The target is a muramidase (phage lysozyme) from Litoreibacter, possibly just one domain of the protein.

Target sequence: MLYLGIAPLCIADLARANGSLFSGTRTFVRASYSEPVARTPSTAMRTAKRDIIATKASVGSLFLDKPATGLFAPHSPSVSSRHAHAPRAQLVRLRRLIEMAESRRDGYDAVQFGAKIKPAKKPTRMTLGEIDVWTRATPGQPHAIGRYQFIPPTLRRLVKHLGLTPGTRFSEAIQDQLADVLLAEAGLESFQSGEMERETFMINLAKIWAGLPTPNGRSYYHGHAGNKASVSWELFDSEMARIFPDTAPTRVASR

Starting minibinder sequence: DENKKEMPELKKMMKKMFDIEDEIEDEIEDSSSSSSSSSSLKDELKELMNKFEKRLNKLIERAPDDEKVVSFRNLAEERLQLFKFFLKN

Backbone model:
């Protein structure tokens, strides 16, 4: 089970893995430690989004008359003069932003700082089977691993979803492929099509990655297991606007 | 007073750094490998970052307790970390 007593994961890690992706119950965080309520599938996720989007003082209001964070990204020679990036280029930049928030220094070879017993090899040199062995052999410590800091329950689910085998190497390409599943589940396609607002997508990302802030500048998991956002809301918002300029407000007359 | 004029100029420099970063990313998209031309743009970005940091430090020295200057520094330094991270790739 995700929270088997031998390998305790911090609540924020488990909630990040399960609550943000399986929010069909408001109790997903509770499902990490308690039985989920059977009657509340995907509807609870939408409700939870509304609760979390609670209005917040703009911690990122900085250079433009103090309200907008778009100063660094968008007010430059209009967002429209920045090229619409190909979807692959948008993914590359988005992945880099997440890496900045989650694994910064070690990237694809990151192991959660609190792991007292590290793997014997760099993560990119391990197979998925070897990661599983390390995780089960080292109970009582955090196990977030790789560029996107996958925790064991999330990693197992994604591996099963993609049909990967224990002999598959945890390569950079595999890590990116695993992260892309999470991005799709966060609503990347709906966001790119304009069906989902940028802030809504950003909050979905913040539910997946504790290093990304919600609009109040705090981690979605603030107050749990020492989780803390590692980048400001302003940096997150402005960089998202630069990566996906078609979704940013434009101040240039568009007609 | 001089601080009010310097901040807009630093913002222009930051915008230029974004434009260079976008050019680097566009060249990567257009080829399967980083070419020598994107290496030249990275050097240009590094040089502009160094000039920016020097001018930012001078602004801070002139007005270390000005709330607008302190806020600008914090954001600019965070942004510079992102550029440095990008260049490390």
């Amino acid at each position: 089970m995700l929270y088997l007593g031998i390998a305790p994961l911090c609540i924020a890690d488990l909630a990040r893995a399960n609550g943000s992706l399986f929010s069909g119950t408001r109790t997903f965080v509770r499902a990490s430690y308690s039985e989920p309520v059977a009657r509340t599938p995907s509807t609870a996720m939408r409700t939870a989004k509304r609760d979390i989007i609670a209005t917040k003082a703009s911690v990122g209001s900085l250079f433009l008359d103090k309200p907008a964070t778009g100063l660094f990204a968008p007010h430059s020679p209009s967002v429209s003069s920045r090229h619409a990036h190909a979807p692959r280029a948008q993914l590359v930049r988005l992945r880099r932003l997440i890496e900045m928030a989650e694994s910064r220094r070690d990237g694809y070879d990151a192991v959660q700082f609190g792991a007292k017993i590290k793997p014997a090899k760099k993560p990119t040199r391990m197979t998925l089977g070897e990661i599983d062995v390390w995780t089960r052999a080292t109970p009582g410590q955090p196990h977030a691993i790789g560029r996107y800091q996958f925790i064991p329950p999330t990693l197992r689910r994604l591996v099963k979803h993609l049909g990967l085998t224990p002999g598959t190497r945890f390569s950079e390409a595999i890590q990116d492929q695993l992260a892309d599943v999470l991005l799709a589940e966060a609503g990347l396609e709906s966001f790119q099509s304009g069906e989902m607002e940028r802030e809504t997508f950003m909050i979905n990302l913040a539910k997946i990655w504790a290093g990304l802030p919600t609009p109040n500048g705090r981690s979605y998991y603030h107050g749990h297991a020492g989780n803390k956002a590692s980048v400001s809301w302003e940096l997150f918002d402005s960089e998202m606007a630069r990566i996906f300029p078609d979704t940013a407000p434009t101040r240039v007359a568009s007609r | 007073d001089e601080n009010k004029k310097e901040m807009p100029e630093l913002k222009k420099m930051m915008k230029k750094m974004f434009d260079i970063e976008d050019e680097i990313e566009d060249e990567i998209e257009d080829s399967s490998s980083s070419s020598s031309s994107s290496s030249s743009l990275k050097d240009e970005l590094k040089e502009l970052m160094n000039k920016f940091e020097k001018r930012l430090n001078k602004l801070i020295e002139r007005a270390p307790d000005d709330e607008k200057v302190v806020s600008f520094r914090n954001l600019a330094e965070e942004r510079l970390q992102l550029f440095k991270f990008f260049l490390k790739n």

Every structure and change in binding described here is a computational prediction, not an experimental observation.

Round 1 tries D19E on the binder's first helix, and the mutation is predicted to be neutral. Neither the aspartate nor the glutamate holds a steady contact with the target, so the extra methylene presumably just moves the same charge a little farther into solvent. Elsewhere, the binder's F72 settles against the target's own F72, with no evident benefit. The starting design remains the incumbent.

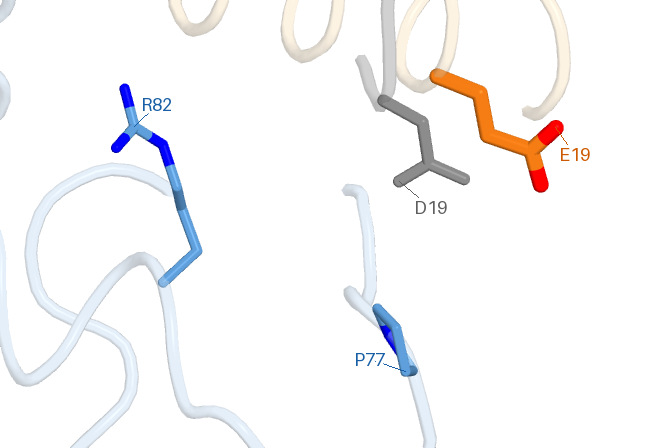
D19E near target residues P77 and R82, with the old side chain in gray, the new one in orange and the target's residues in blue. These views use one predicted model apiece and draw its polar contacts as dashes; the description keeps to bonds found in a majority of the models.

In round 2, L82I on the third helix underperforms in silico. The incumbent's L82 rests against the target's M100, L235 and E239, bridging two target helices. With isoleucine the binder can no longer be placed reliably, so there are no new contacts to read. Since the two residues are isomers, shape is the likely issue: isoleucine branches next to the backbone and may fill this space less well.

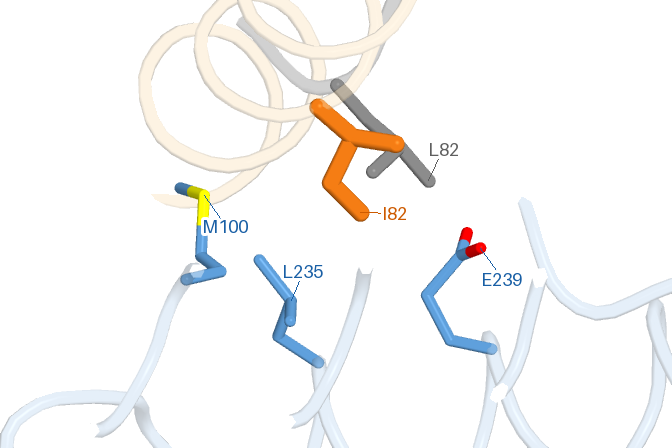
L82I with target residues M100, L235 and E239.

The pair in round 3, E25I/R79I, is predicted to be deleterious. On the first helix, E25 lies against the target's R93 and forms a salt bridge with R96. On the third, R79 hydrogen-bonds to the target's S238 and pairs with E239, though it also sits near the like-charged R242. Isoleucine can make none of these polar interactions, and the variant's binding mode is uncertain. Either mutation, or both, could be responsible.

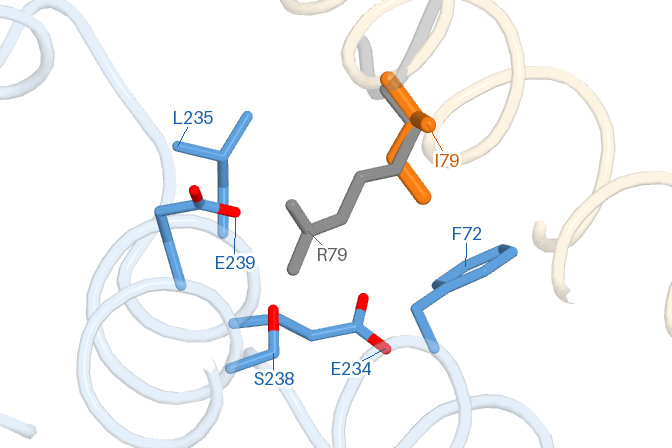
R79I laid onto the incumbent's pose, with target residues F72, E234, L235, S238 and E239.

Round 4 brings E25Q/Q81W, which underperforms badly in silico. Glutamine keeps roughly the shape of E25 but removes the charge that pairs with the target's R96. Q81, on the third helix, only grazes the target's M100 and R104, and a bulky indole may not fit at that edge. No dependable complex emerges, and this round alone cannot separate the two effects.

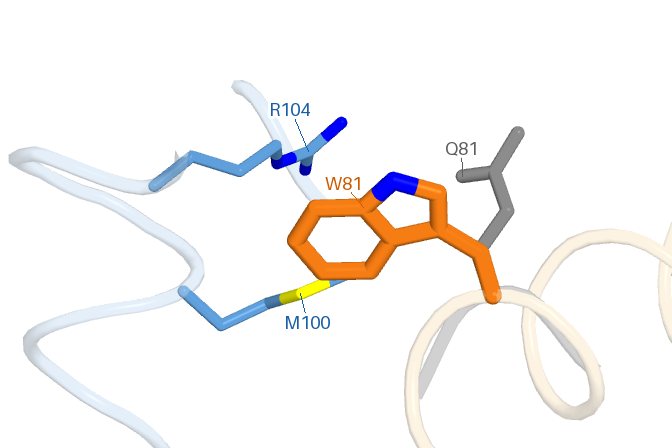
Q81W laid onto the incumbent's pose, with target residues M100 and R104.

For E25R/F85V, in round 5, the prediction is strongly deleterious. Reversing the charge at position 25 would set an arginine against the target's R93 and R96. Meanwhile F85, on the third helix, normally lies across the target's R96, E99, M100 and R104, and valine may be too short to cover them. Both explanations are plausible, but the variant has no well-defined position on the target to check them against.

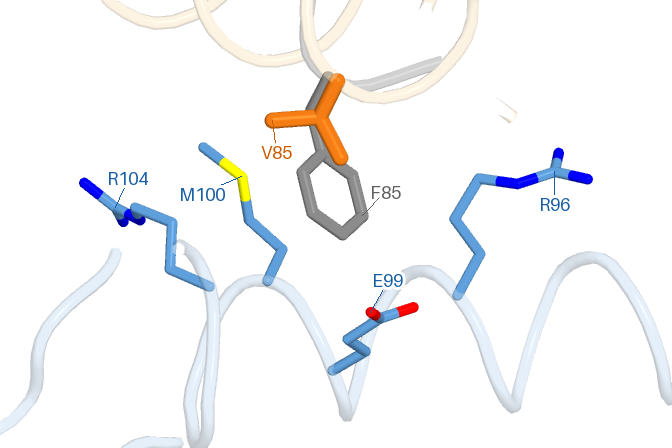
F85V laid onto the incumbent's pose, with target residues R96, E99, M100 and R104.

Round 6 combines E25A/L75Y and underperforms the incumbent in silico. Alanine gives up the salt bridge to the target's R96 and most of the side chain that leans on R93. L75, on the third helix, sits against the target's E234, and tyrosine puts a larger, rigid group there. The docking is again unreliable, and the loss cannot be assigned to one mutation.

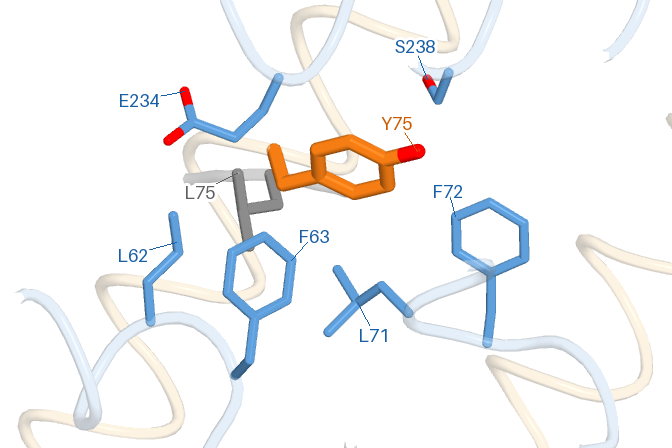
L75Y with target residues L62, F63, L71, F72, E234 and S238.

L75F, alone in round 7, is predicted to be severely deleterious. Leucine's contact with the target's E234 looks modest, yet with phenylalanine the model cannot settle on a complex. Both variants with a ring at position 75 lose ground, which suggests that the site suits a smaller, more adaptable aliphatic side chain. The contacts do not explain why this loss is larger than that of the tyrosine pair.

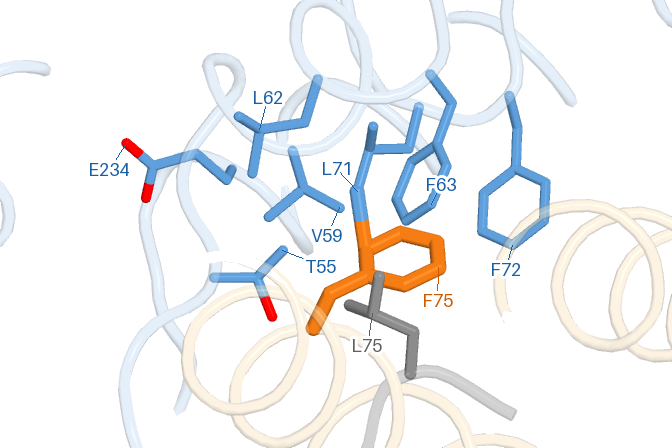
L75F with target residues T55, V59, L62, F63, L71, F72 and E234.

Round 8 tests K15V/A76E, and the predicted effect is neutral. These positions, on the first and third helices respectively, have no persistent target contact before or after. The binder does shift: its F18 picks up the target's E239, and its E21 forms salt bridges with R93 and R96. Its E25 comes off the target's R93, and its R79 moves away from R242. The rearrangement yields no net advantage, and the mutations are not kept.

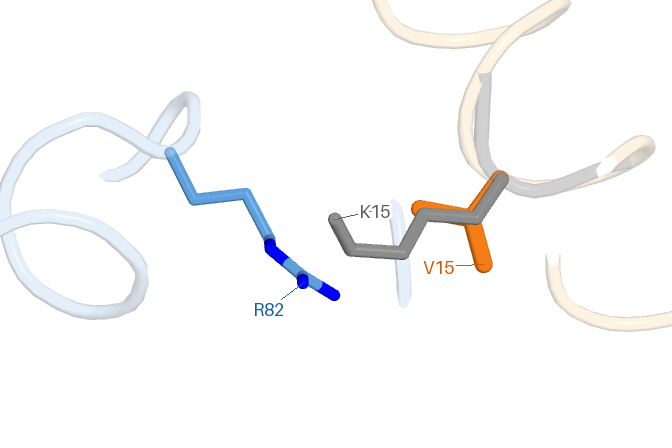
K15V near target residue R82, with the old binder laid onto the new pose.

In round 9, E25Q by itself is predicted to be deleterious. Glutamine can still hydrogen-bond but cannot form the salt bridge to the target's R96, and the binder's placement becomes uncertain. Such a close substitution points to the negative charge as what matters beside the target's R93 and R96, consistent with every variant so far that removes it. The loss is smaller than in round 4, so Q81W probably adds a penalty of its own.

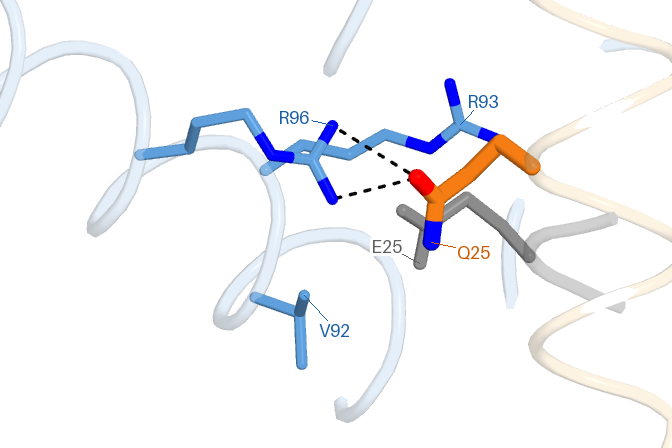
E25Q with target residues V92, R93 and R96.

Round 10 makes F72Y on the binder's third helix, with essentially no change in silico. Neither ring stays in contact with the target. The binder repositions, but the added hydroxyl finds no lasting partner, which may be why it makes so little difference. Phenylalanine stays.

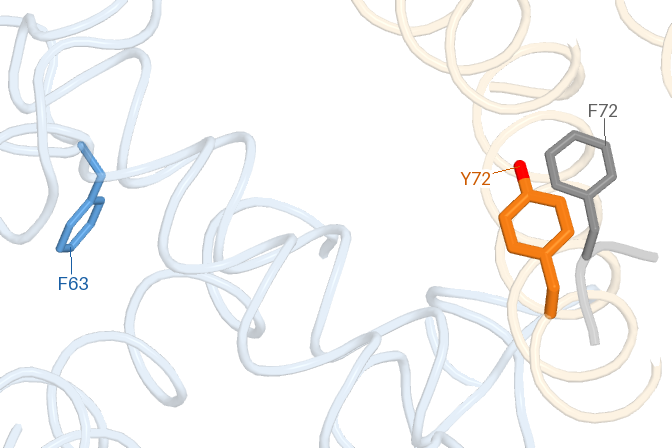
The binder's F72Y with target residue F63.

F85Y, in round 11, underperforms in silico. F85 touches the target's M100 along with R96, E99 and R104, charged residues whose aliphatic stems can provide a nonpolar surface. Tyrosine adds length and a hydroxyl, which could crowd that patch or be shielded from water without a partner. This remains an inference, as the variant gives no trustworthy docked structure.

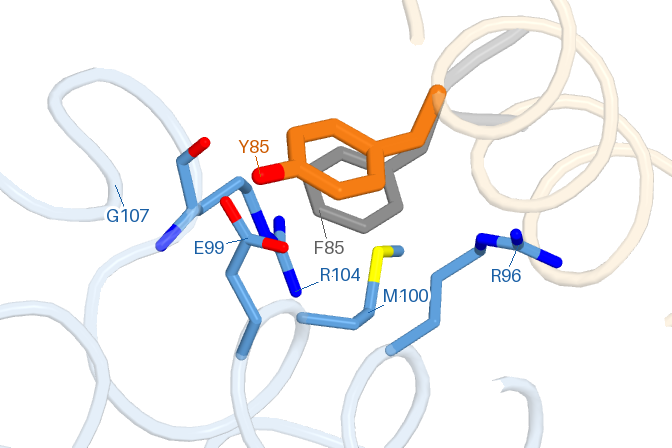
F85Y laid onto the incumbent's pose, with target residues R96, E99, M100, R104 and G107.

Round 12 pairs D22E/E25K and is predicted to be highly deleterious. D22, on the first helix, forms salt bridges with both R93 and R242 of the target; glutamate preserves the charge but changes its reach. Lysine at position 25 would face the target's R93 and R96 with a like charge. The complex is poorly defined. Both variants that make position 25 positive suffer large losses, as repulsion would suggest, but each carries a second mutation, and the effect of D22E itself is unknown.

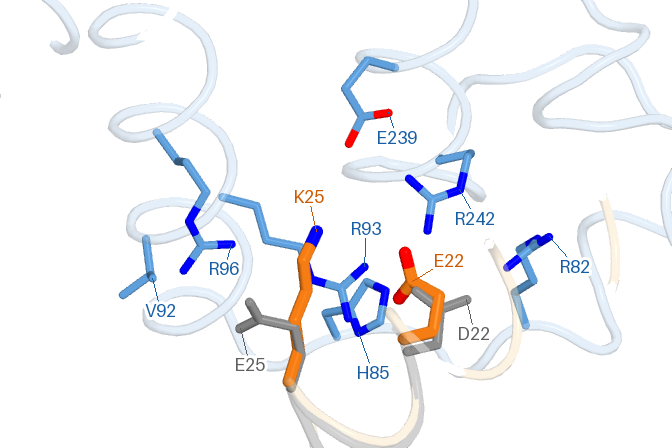
D22E/E25K laid onto the incumbent's pose, with target residues R82, H85, V92, R93, R96, E239 and R242.

In round 13, F85L outperforms the incumbent by a wide margin in silico. Leucine touches the same four target residues as phenylalanine: R96, E99, M100 and R104. The binder shifts, however, and its R79 now also lies against the target's L235. With the partners at position 85 unchanged, the gain probably comes from fit, a more compact side chain letting the helix seat better. That agrees with the loss for the larger tyrosine. Valine may be too small, although its result is confounded by E25R. F85L is carried forward in the new incumbent.

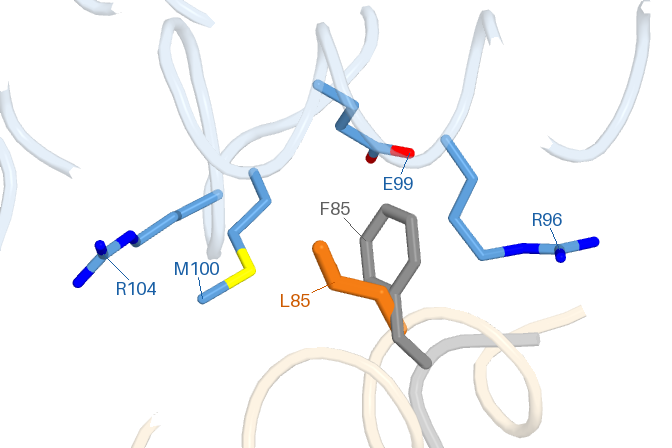
F85L with target residues R96, E99, M100 and R104.

Round 14 adds F86L/N89E, and the pair is predicted to be beneficial. On the third helix, L86 keeps the contact that phenylalanine made with the target's R96. N89, in the tail just beyond, had no stable partner, whereas E89 forms salt bridges with the target's R96 and R147, at the price of approaching E99. On the first helix, D26 now meets the target's H83 and E29 hydrogen-bonds to the backbone of R88, while E21 comes near the like-charged E239. The new salt bridges are an appealing explanation on such a basic surface, but neither mutation is tested alone. Both are kept.

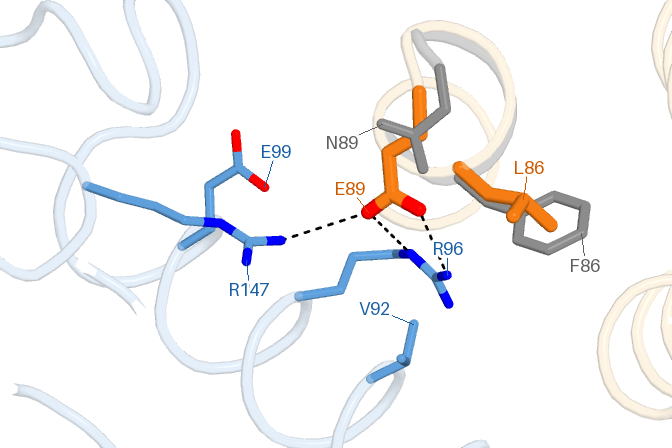
F86L/N89E with target residues V92, R96, E99 and R147.

The best design overall is therefore F85L/F86L/N89E, which is predicted to bind far better than the starting design and has a confidently modelled interface.

Final sequence: DENKKEMPELKKMMKKMFDIEDEIEDEIEDSSSSSSSSSSLKDELKELMNKFEKRLNKLIERAPDDEKVVSFRNLAEERLQLFKLLLKE

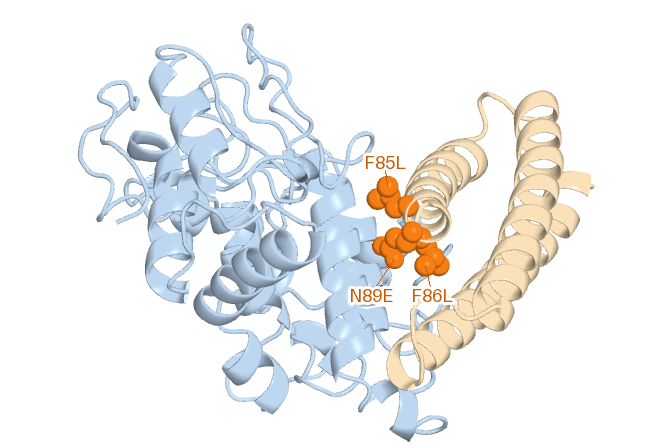
The final complex, with the target in pale blue, the binder in pale orange and the side chains that differ from the start as orange spheres.

For this target, the predictions favor a binder that meets its arginines with acids and its nonpolar patches with leucines. On the binder's first helix, E21, D22 and E25 gather around the target's R93 and R242, with E25 pairing with R93 rather than R96 in the final model. Position 25 is the best tested of these and should stay negative. At the end of the chain, E89 extends the acidic theme to the target's R96 and R147.

On the binder's third helix, leucine is preferred at 75, against the target's F63 and E234; at 82, against R96, L97, M100 and E239; and at 85, against R96, E99, M100 and R104. It is also accommodated at 86. The binder's E78 and R79 supply polar contacts to the target's S232, S238 and E239 and seem worth keeping, though neither is probed alone. The models disfavor neutral or positive residues at 25, aromatic rings at 75 and 85, isoleucine at 82 and probably tryptophan at 81. The mutations tried at 15, 19, 72 and 76, which make no steady contact with the target, bring no predicted gain.